# Editing a nanobody against a GntR family regulator

The target is a GntR family transcriptional regulator from Bacillota, possibly just one domain of it: MEILISYQSKDPIYIQIVSQIKKLVLDGKLKHGDSIPAMRSLAKDLNVSVITVQKAYEILRDEGFLNTVVGKGTFVEMPEMHDLKINQKANLITKIDETIKFAYINGFNSDEFLDLVNLQVKLFDDMRKEK

The starting nanobody, numbered sequentially along the chain: EVQLVESGGGLVQPGGSLRLSCAASGFTFSDYDMAWFRQAPGKEREFVAESIGGDSINYGASVVGRFTMSRDDSKNTVYLQMNSLRAEDTAVYYCAAAKVIADDTLELYWGQGTLVTVSS

Structure prediction before any mutation:
């Protein structure tokens, strides 16, 4: 499992860990039931405190991406993709609202905004096919 | 009994400095990662700095370059030197100590906190 920490990022280190593990799970590189490193091992590999890793794992457990079995370890949890989408839909809508407000305040109309969204989605999808 | 006792908080003007201390007892100091967190009124606890075994120290982006964390093994104490203080640094500052004891089980202890107020 490869996680890259940036000390120049505005995001706290535990958020960087959360975001990267979520991406690995959603991209299918970490699968349901896969073991993830123990907190001590990840903290050592990333040169961060166990407190930082615990905070990241706690967030991931609360969001349904990890499950911890006492005495056995922490595992990827993704029982239903449909449920994950439902739980994240409200967050996505909020981010879209913020982006729309930014566009309109800066003088983009809805047609210009939608054209940009379509272009960016296409660019992102093309990048995913090239891997 | 594990105890973490913060001290050194107080009122300071913008641009000023304070040095916080956290005296630890009741555990083998070298076995624990040590950290500073802070909580401003109405906000969640925010990471400030951490001391990882082997002398590595990480800082939160909002304090890097202004705050310096250190430790004194002979006194079982960690310090937070806070320079160039700003109003947004006003918070209760908490010391934390943590050790993984088994299978992703964490011993985590918090101090009672010390108040830092940065005001004109």
């Amino acid at each position: 499992m490869e996680i890259l920490i940036s000390y120049q990022s505005k995001d706290p280190i535990y958020i960087q860990i959360v975001s990267q593990i979520k991406k690995l799970v959603l991209d299918g590189k970490l699968k349901h039931g896969d073991s993830i490193p123990a907190m001590r091992s990840l903290a050592k590999d990333l040169n961060v405190s166990v407190i930082t890793v615990q905070k990241a794992y706690e967030i991931l457990r609360d969001e349904g991406f990890l499950n911890t079995v006492v005495g056995k370890g922490t595992f990827v949890e993704m029982p239903e993709m449909h449920d994950l989408k439902i739980n994240q839909k409200a967050n996505l809508i909020t981010k879209i609202d913020e982006t729309i407000k930014f566009a309109y305040i800066n003088g983009f109309n809805s047609d210009e905004f939608l054209d940009l969204v379509n272009l960016q989605v296409k660019l992102f999808d093309d990048m995913r096919k090239e891997k | 009994e594990v105890q973490l006792v913060e001290s050194g908080g107080g009122l300071v003007q913008p641009g000023g400095s304070l040095r916080l201390s956290c005296a630890a007892s009741g555990f083998t100091f070298s076995d624990y990662d040590m950290a500073w967190f802070r909580q401003a009124p109405g906000k969640e606890r925010e990471f400030v700095a951490e001391s990882i075994g082997g002398d590595s120290i990480n800082y939160g982006a909002s304090v890097v370059g202004r705050f310096t964390m250190s430790r004194d093994d002979s006194k079982n104490t960690v310090y937070l030197q806070m320079n160039s203080l700003r109003a947004e640094d006003t918070a209760v500052y908490y010391c934390a100590a943590a050790k993984v004891i088994a299978d992703d089980t964490l011993e985590l202890y918090w101090g009672q906190g010390t108040l830092v107020t940065v005001s004109s």

All structures and effects on binding described here are computed predictions, not measurements.

## 1. What does Thr105→Gly do in CDR3?

The binder's Thr105 only brushes the target's Met39. With glycine there, predicted binding is essentially unchanged, so the starting design remains the reference. Gly105 keeps the same faint contact, suggesting that the threonine side chain contributes little.

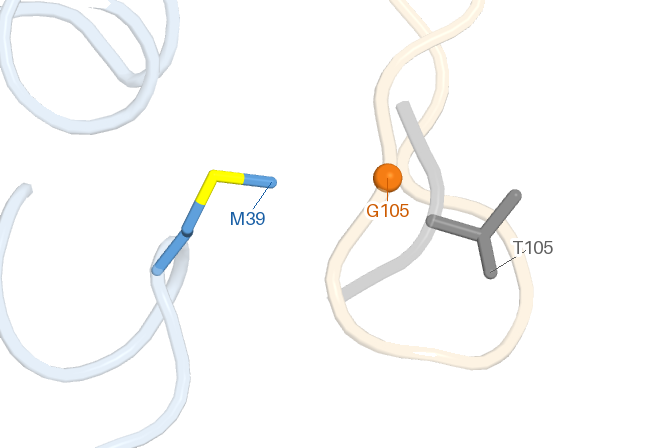
Thr105→Gly beside Met39, with the old side chain gray, the new one orange and target residues blue. In every panel, a dashed line is a polar contact in that particular model; some don't hold up in repeat predictions, and the text doesn't count them.

## 2. How do Asp33→Tyr, Glu50→Asp and Asp104→Gly fare together?

All three original residues hydrogen-bond to the target: Asp33 in CDR1 to the Val50 backbone, Glu50 in CDR2 to Ser49 and Thr52, and Asp104 in CDR3 to Thr74 and the Met39 backbone. The design ranks far lower and has no reliable pose. Disturbing so many polar contacts is a plausible cause, though no single edit can be blamed.

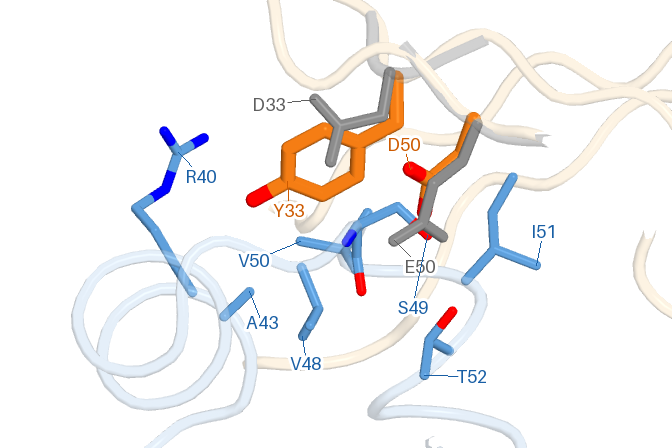
Glu50→Asp and Asp33→Tyr near target Arg40, Ser49, Val50 and Thr52, with the variant laid onto the earlier pose.

## 3. What happens with Ala96→Leu?

Ala96, at the base of CDR3, grazes the target's Ile51. Leucine reduces predicted binding and leaves the binder's placement uncertain. There may be too little room here for a larger side chain.

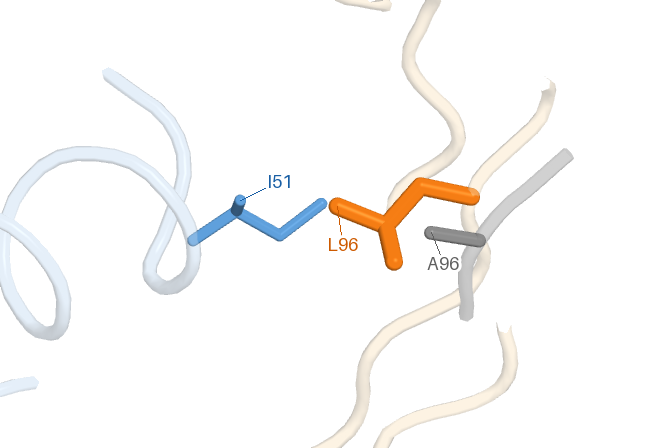
Ala96→Leu beside the target's Ile51.

## 4. What about Ile52→Met, Ala96→Thr and Thr105→Pro?

Ile52 in CDR2 rests against the target's Asn47, Val48 and Ser49, while Ala96 and Thr105 lie at the margin of contact. This combination ranks lower. With no dependable pose, contacts cannot tell us which edit is responsible.

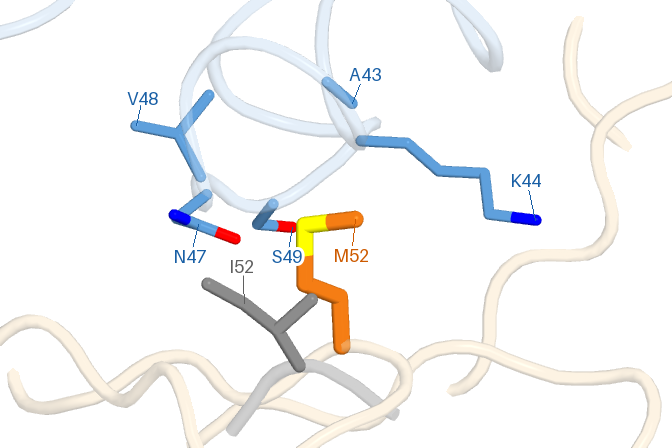
Ile52→Met near target Ala43, Lys44, Asn47, Val48 and Ser49.

## 5. How does Asp104→Tyr compare?

Besides its hydrogen bonds, Asp104 lies against the target's Ala38 and Met39. The tyrosine design ranks about level with the reference and is not kept. The pose shifts, and Tyr104 bonds to the target's Ile36 backbone while contacting Ala38, Tyr57, Gly73 and Thr74. Aromatic packing seems to make up for the polar contacts it replaces.

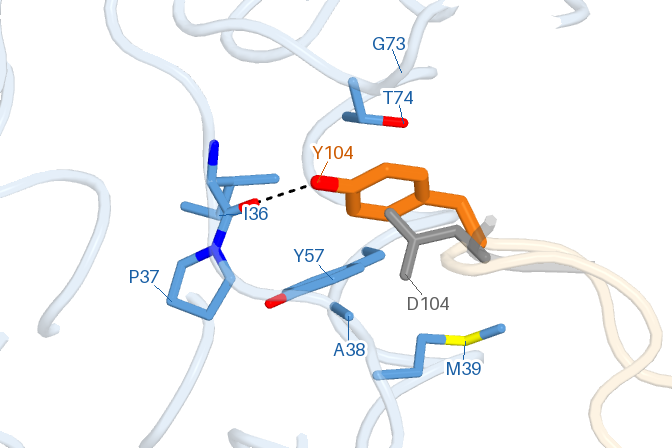
Asp104→Tyr among target Ile36, Ala38, Met39, Tyr57 and Thr74.

## 6. What comes of Asn58→Ile, Lys99→Arg and Thr105→Gly?

Asn58 in CDR2 hydrogen-bonds to the target's Tyr7 and the backbone of Asn47. In CDR3, Lys99 skims target Arg40 and Thr105 skims Met39. Predicted binding improves, and all three edits enter the new reference.

The binder shifts, with Ile58 against Asn47 and Arg99 making no lasting contact. Its framework residues Phe47 and Ala61 now meet the target's Ser49 and Tyr7, respectively, and its Asp103 bonds to the Gly71 backbone. The new seating may explain the gain. Gly105 was neutral alone, but the credit cannot be divided further.

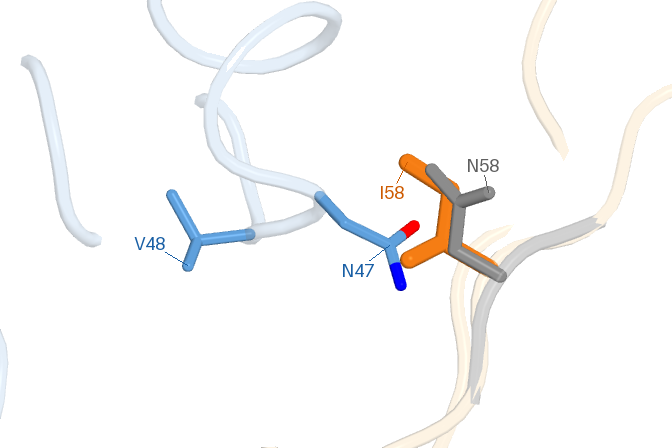
Asn58→Ile beside target Asn47 and Val48, with the old binder laid onto the new pose.

## 7. What does Ala96→Tyr change?

Ala96 is still only just within reach of the target's Ile51. Tyrosine ranks lower. It does contact Ile51 and hydrogen-bond to target Ser49, but the binder's Ala98 loses Ile51 and its Asp104 loses the bond to Met39. As with leucine, the bulk probably disturbs its surroundings.

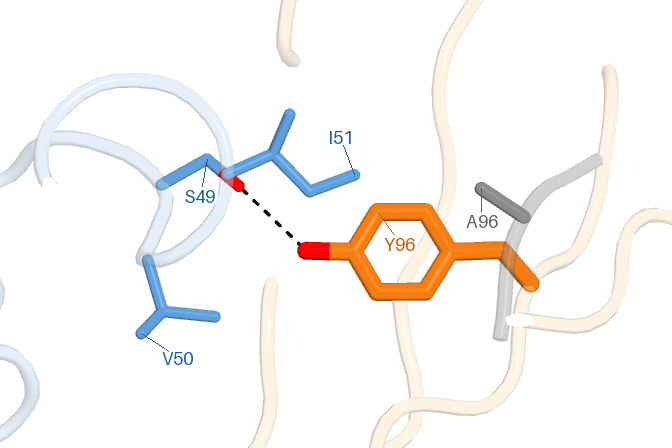
Ala96→Tyr near target Ser49, Val50 and Ile51.

## 8. What is the effect of Gly105→Pro?

Gly105 makes glancing contact with the target's Met39. Predicted binding is reduced with proline. That contact fades, and neighboring Asp104 also stops packing against Met39. Since threonine and glycine both work here, the likely problem is proline's constraint on the backbone.

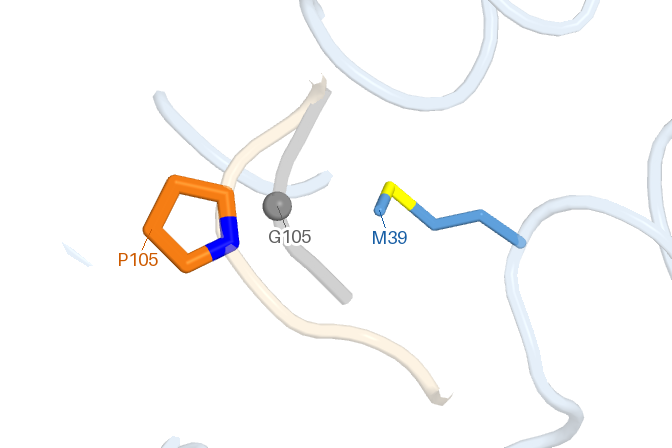
Gly105→Pro near the target's Met39.

## 9. Where does Asp103→Gly lead?

Asp103 in CDR3 sits against the target's Val70 and hydrogen-bonds to the Gly71 backbone. The glycine design ranks higher and becomes the reference.

Gly103 itself only brushes target Arg61, Thr68 and Val70. Elsewhere, the binder's Phe47, Glu50 and Ile52 gain packing against Val48, Val50 and Arg40, respectively, though Asp104 loses its bond to Met39. A more flexible loop may let the whole binder settle better.

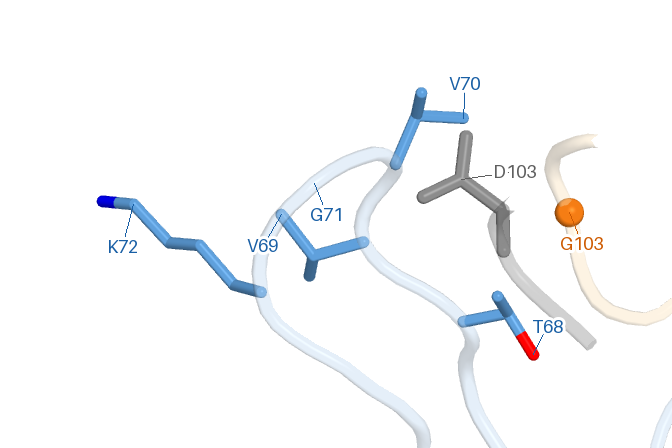
Asp103→Gly beside target Thr68, Val70, Gly71 and Lys72.

## 10. How do Ile58→Asn, Ala98→Tyr and Gly103→Asp combine?

Ile58 contacts the target's Asn47, Ala98 contacts Ile51, and Gly103 touches little. Together the edits reduce predicted binding. Tyr98 reaches target Val50 and Ile51, and Asp103 regains its hydrogen bond, but Asn58 scarcely meets Asn47 and the binder's Glu50 loses hold of Val50. Two edits undo parts of earlier gains, so the tyrosine cannot be judged alone.

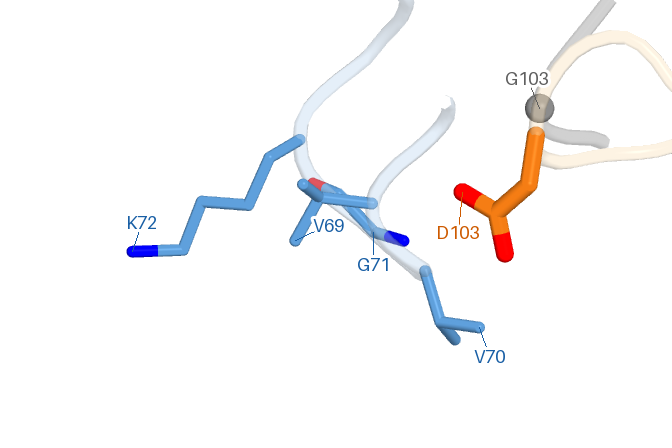
Gly103→Asp beside target Val70, Gly71 and Lys72, with the old binder laid onto the new pose.

## 11. What follows from Asp33→Glu, Ser56→Gly and Gly103→Ala?

Asp33 now forms a salt bridge with the target's Arg40. Ser56 in CDR2 grazes target Lys44, and Gly103 remains peripheral. The result ranks far lower.

Glu33 keeps the salt bridge, Gly56 loses contact and Ala103 touches the target only lightly. The binder's Glu44 picks up target Tyr14 and Lys55, but its Phe37, Phe47 and Glu50 lose contacts along Val48 to Val50. Loosening that stretch may be the cost, whichever edit causes it.

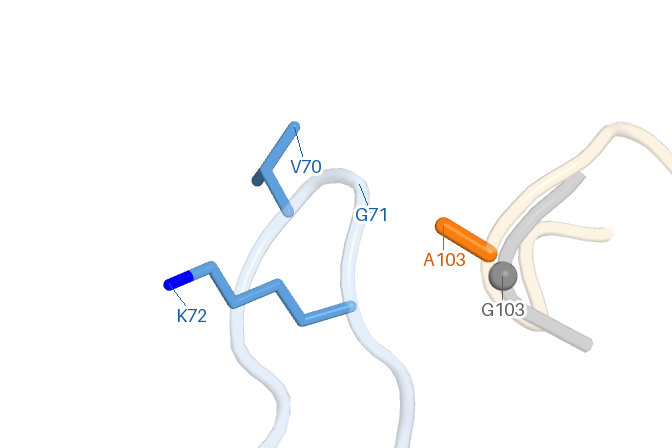
Gly103→Ala near target Val70, Gly71 and Lys72, with the old binder laid onto the new pose.

## 12. Does Leu106→Ile make a difference?

Leu106 in CDR3 nestles against Ile51 and Gln54 on a target helix. Predicted binding holds about steady, and the reference keeps leucine. Ile106 retains those contacts and adds Val50, so a similarly sized aliphatic residue appears to serve equally well.

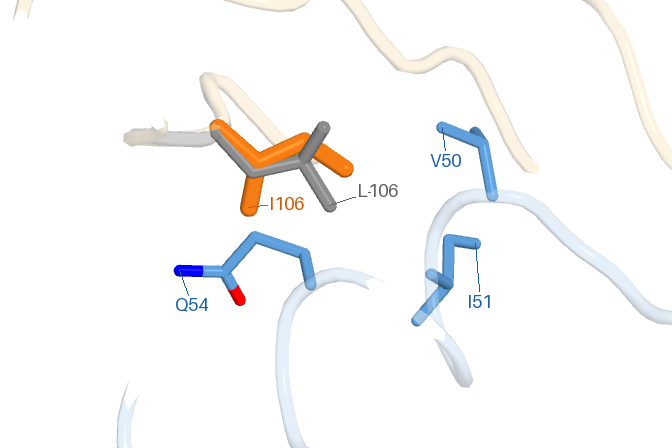
Leu106→Ile against target Val50, Ile51 and Gln54.

## 13. And Leu106→Lys?

Here a charged side chain replaces the leucine lying on target Ile51 and Gln54. Predicted binding drops sharply, and no convincing pose emerges. Burying a charge beside Ile51 would be costly, which is the likely explanation.

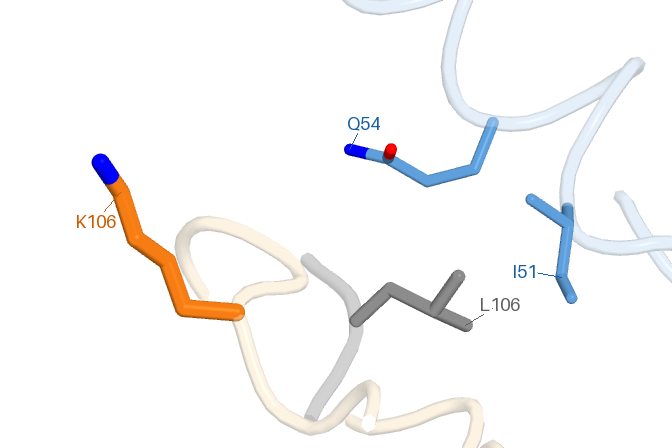
Leu106→Lys near target Ile51 and Gln54, with the variant laid onto the earlier pose.

## 14. What about Leu106→Tyr?

This time an aromatic ring takes leucine's place against target Ile51 and Gln54. It ranks far lower, also without a trustworthy pose. Taken with isoleucine and lysine, this suggests the site needs a compact shape as well as nonpolar chemistry.

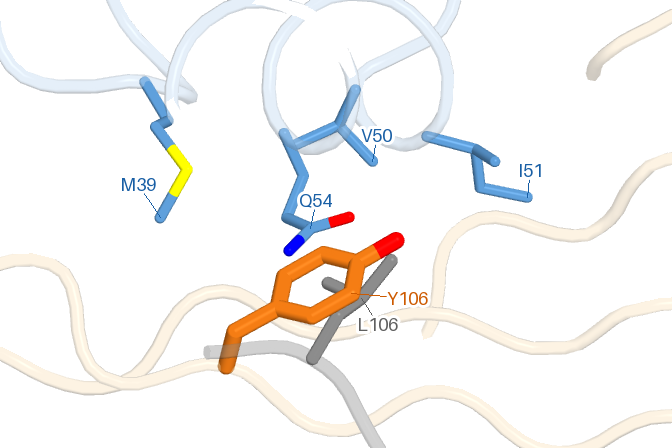
Leu106→Tyr near target Met39, Val50, Ile51 and Gln54.

## 15. How does Ala98→Pro fare?

Ala98 in CDR3 rests on the target's Ile51. Proline improves predicted binding and is carried into the reference. Its ring touches both Val50 and Ile51, probably covering more of this hydrophobic patch with little added bulk. It may also steady the loop.

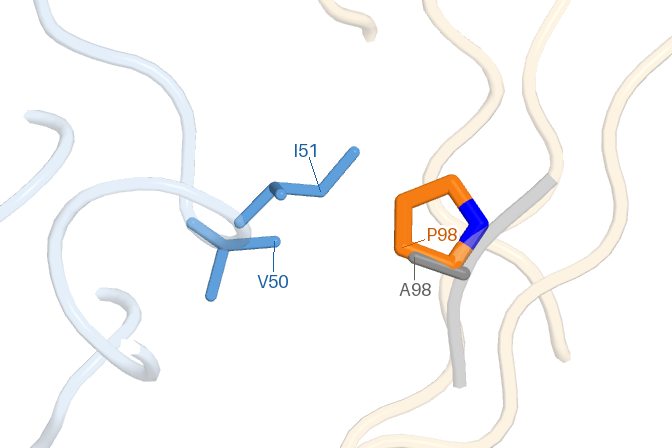
Ala98→Pro against target Val50 and Ile51.

## 16. What does Leu108→Met do?

Leu108, late in CDR3, also leans on the target's Ile51. The methionine design ranks lower. Met108 still contacts Ile51, so the contacts do not explain the drop, though a flexible, unbranched chain may fit less snugly.

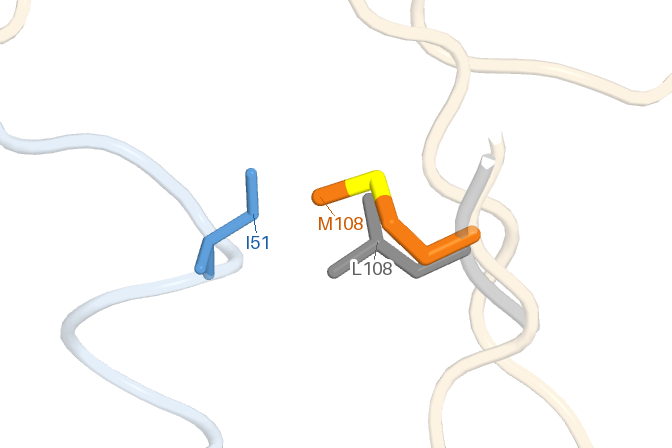
Leu108→Met beside the target's Ile51.

## 17. What happens with Gly53→Ala?

Gly53 in CDR2 has only a passing contact with the target's Arg40. Adding a methyl group greatly reduces predicted binding. Ala53 has no stable target contact, and although Val100 and Asp104 gain some packing, the binder's Phe37, Phe47 and Glu50 lose contacts along target Val48 to Val50. CDR2 may need a backbone shape that glycine adopts more easily.

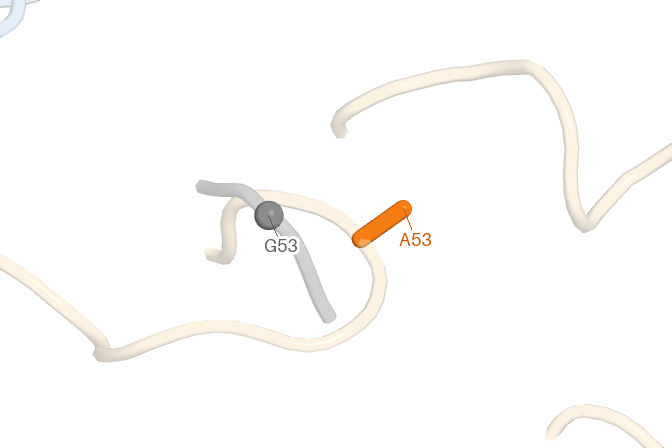
Gly53→Ala, with the old binder laid onto the new pose and no target residue close enough to draw.

## 18. How do Ala96→Gly, Leu106→Tyr and Leu108→Ile behave together?

All three positions face the target's Ile51, with Ala96 barely reaching it and Leu106 also meeting Gln54. The design ranks far lower. Ile108 stays on Ile51, but Gly96 loses touch and Tyr106 lies against Met39 and Gln54 instead. Tyrosine was very costly alone and could account for the result, leaving the other edits' effects unclear.

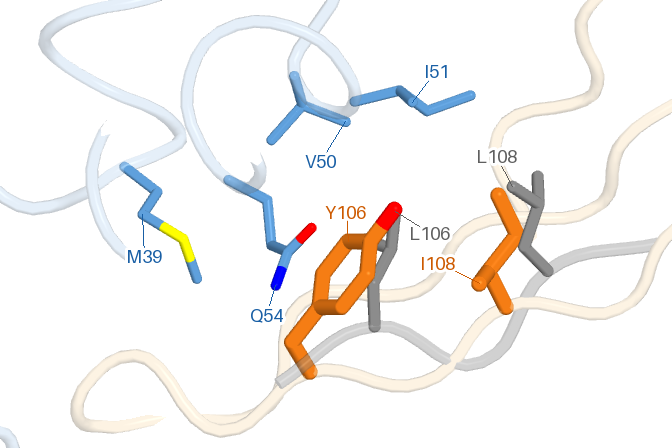
Leu106→Tyr and Leu108→Ile near target Met39, Val50, Ile51 and Gln54.

## What this target wants from a binder

The best design is number 15, which carries Asn58→Ile, Ala98→Pro, Lys99→Arg, Asp103→Gly and Thr105→Gly. It ranks far higher than the start, and its interface is predicted with confidence.

Its sequence is: EVQLVESGGGLVQPGGSLRLSCAASGFTFSDYDMAWFRQAPGKEREFVAESIGGDSIIYGASVVGRFTMSRDDSKNTVYLQMNSLRAEDTAVYYCAAPRVIAGDGLELYWGQGTLVTVSS

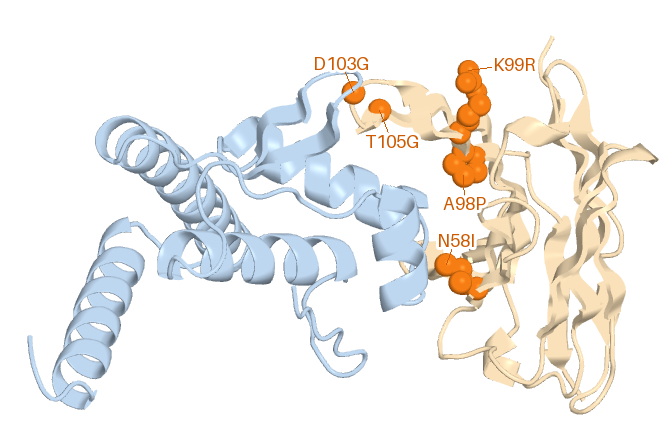
The final complex, with the target pale blue, the binder pale orange and side chains that differ from the start as orange spheres.

The predictions favor a close hydrophobic fit around the target's Ile51, supplied by the binder's Phe37, Pro98, Leu106, Leu108 and Trp110. Proline beats alanine at 98, leucine or isoleucine suits 106, and leucine beats methionine at 108.

They also favor keeping hold of the target's Asn47 to Val50 stretch, through nonpolar Phe47 and Ile58 and the hydrogen bonds of Glu50. Nearby, binder Asp33 pairs with Arg40, Ile52 lies against Arg40 and Lys44, and Ala61 meets Tyr7. In CDR3, Val100 and Asp104 contact target Met39. Asp104 also bonds to Thr74 and, through its backbone, to Gln54 and Arg61, although tyrosine was tolerated there in the starting design.

Glycine is favored at binder positions 53 and 103, despite making little contact. The predictions argue against bulk at 96, proline at 105, and lysine or tyrosine at 106. An added hydrogen bond is no guarantee of better predicted binding, especially when it comes at the expense of the packing around the target's Val48 to Ile51.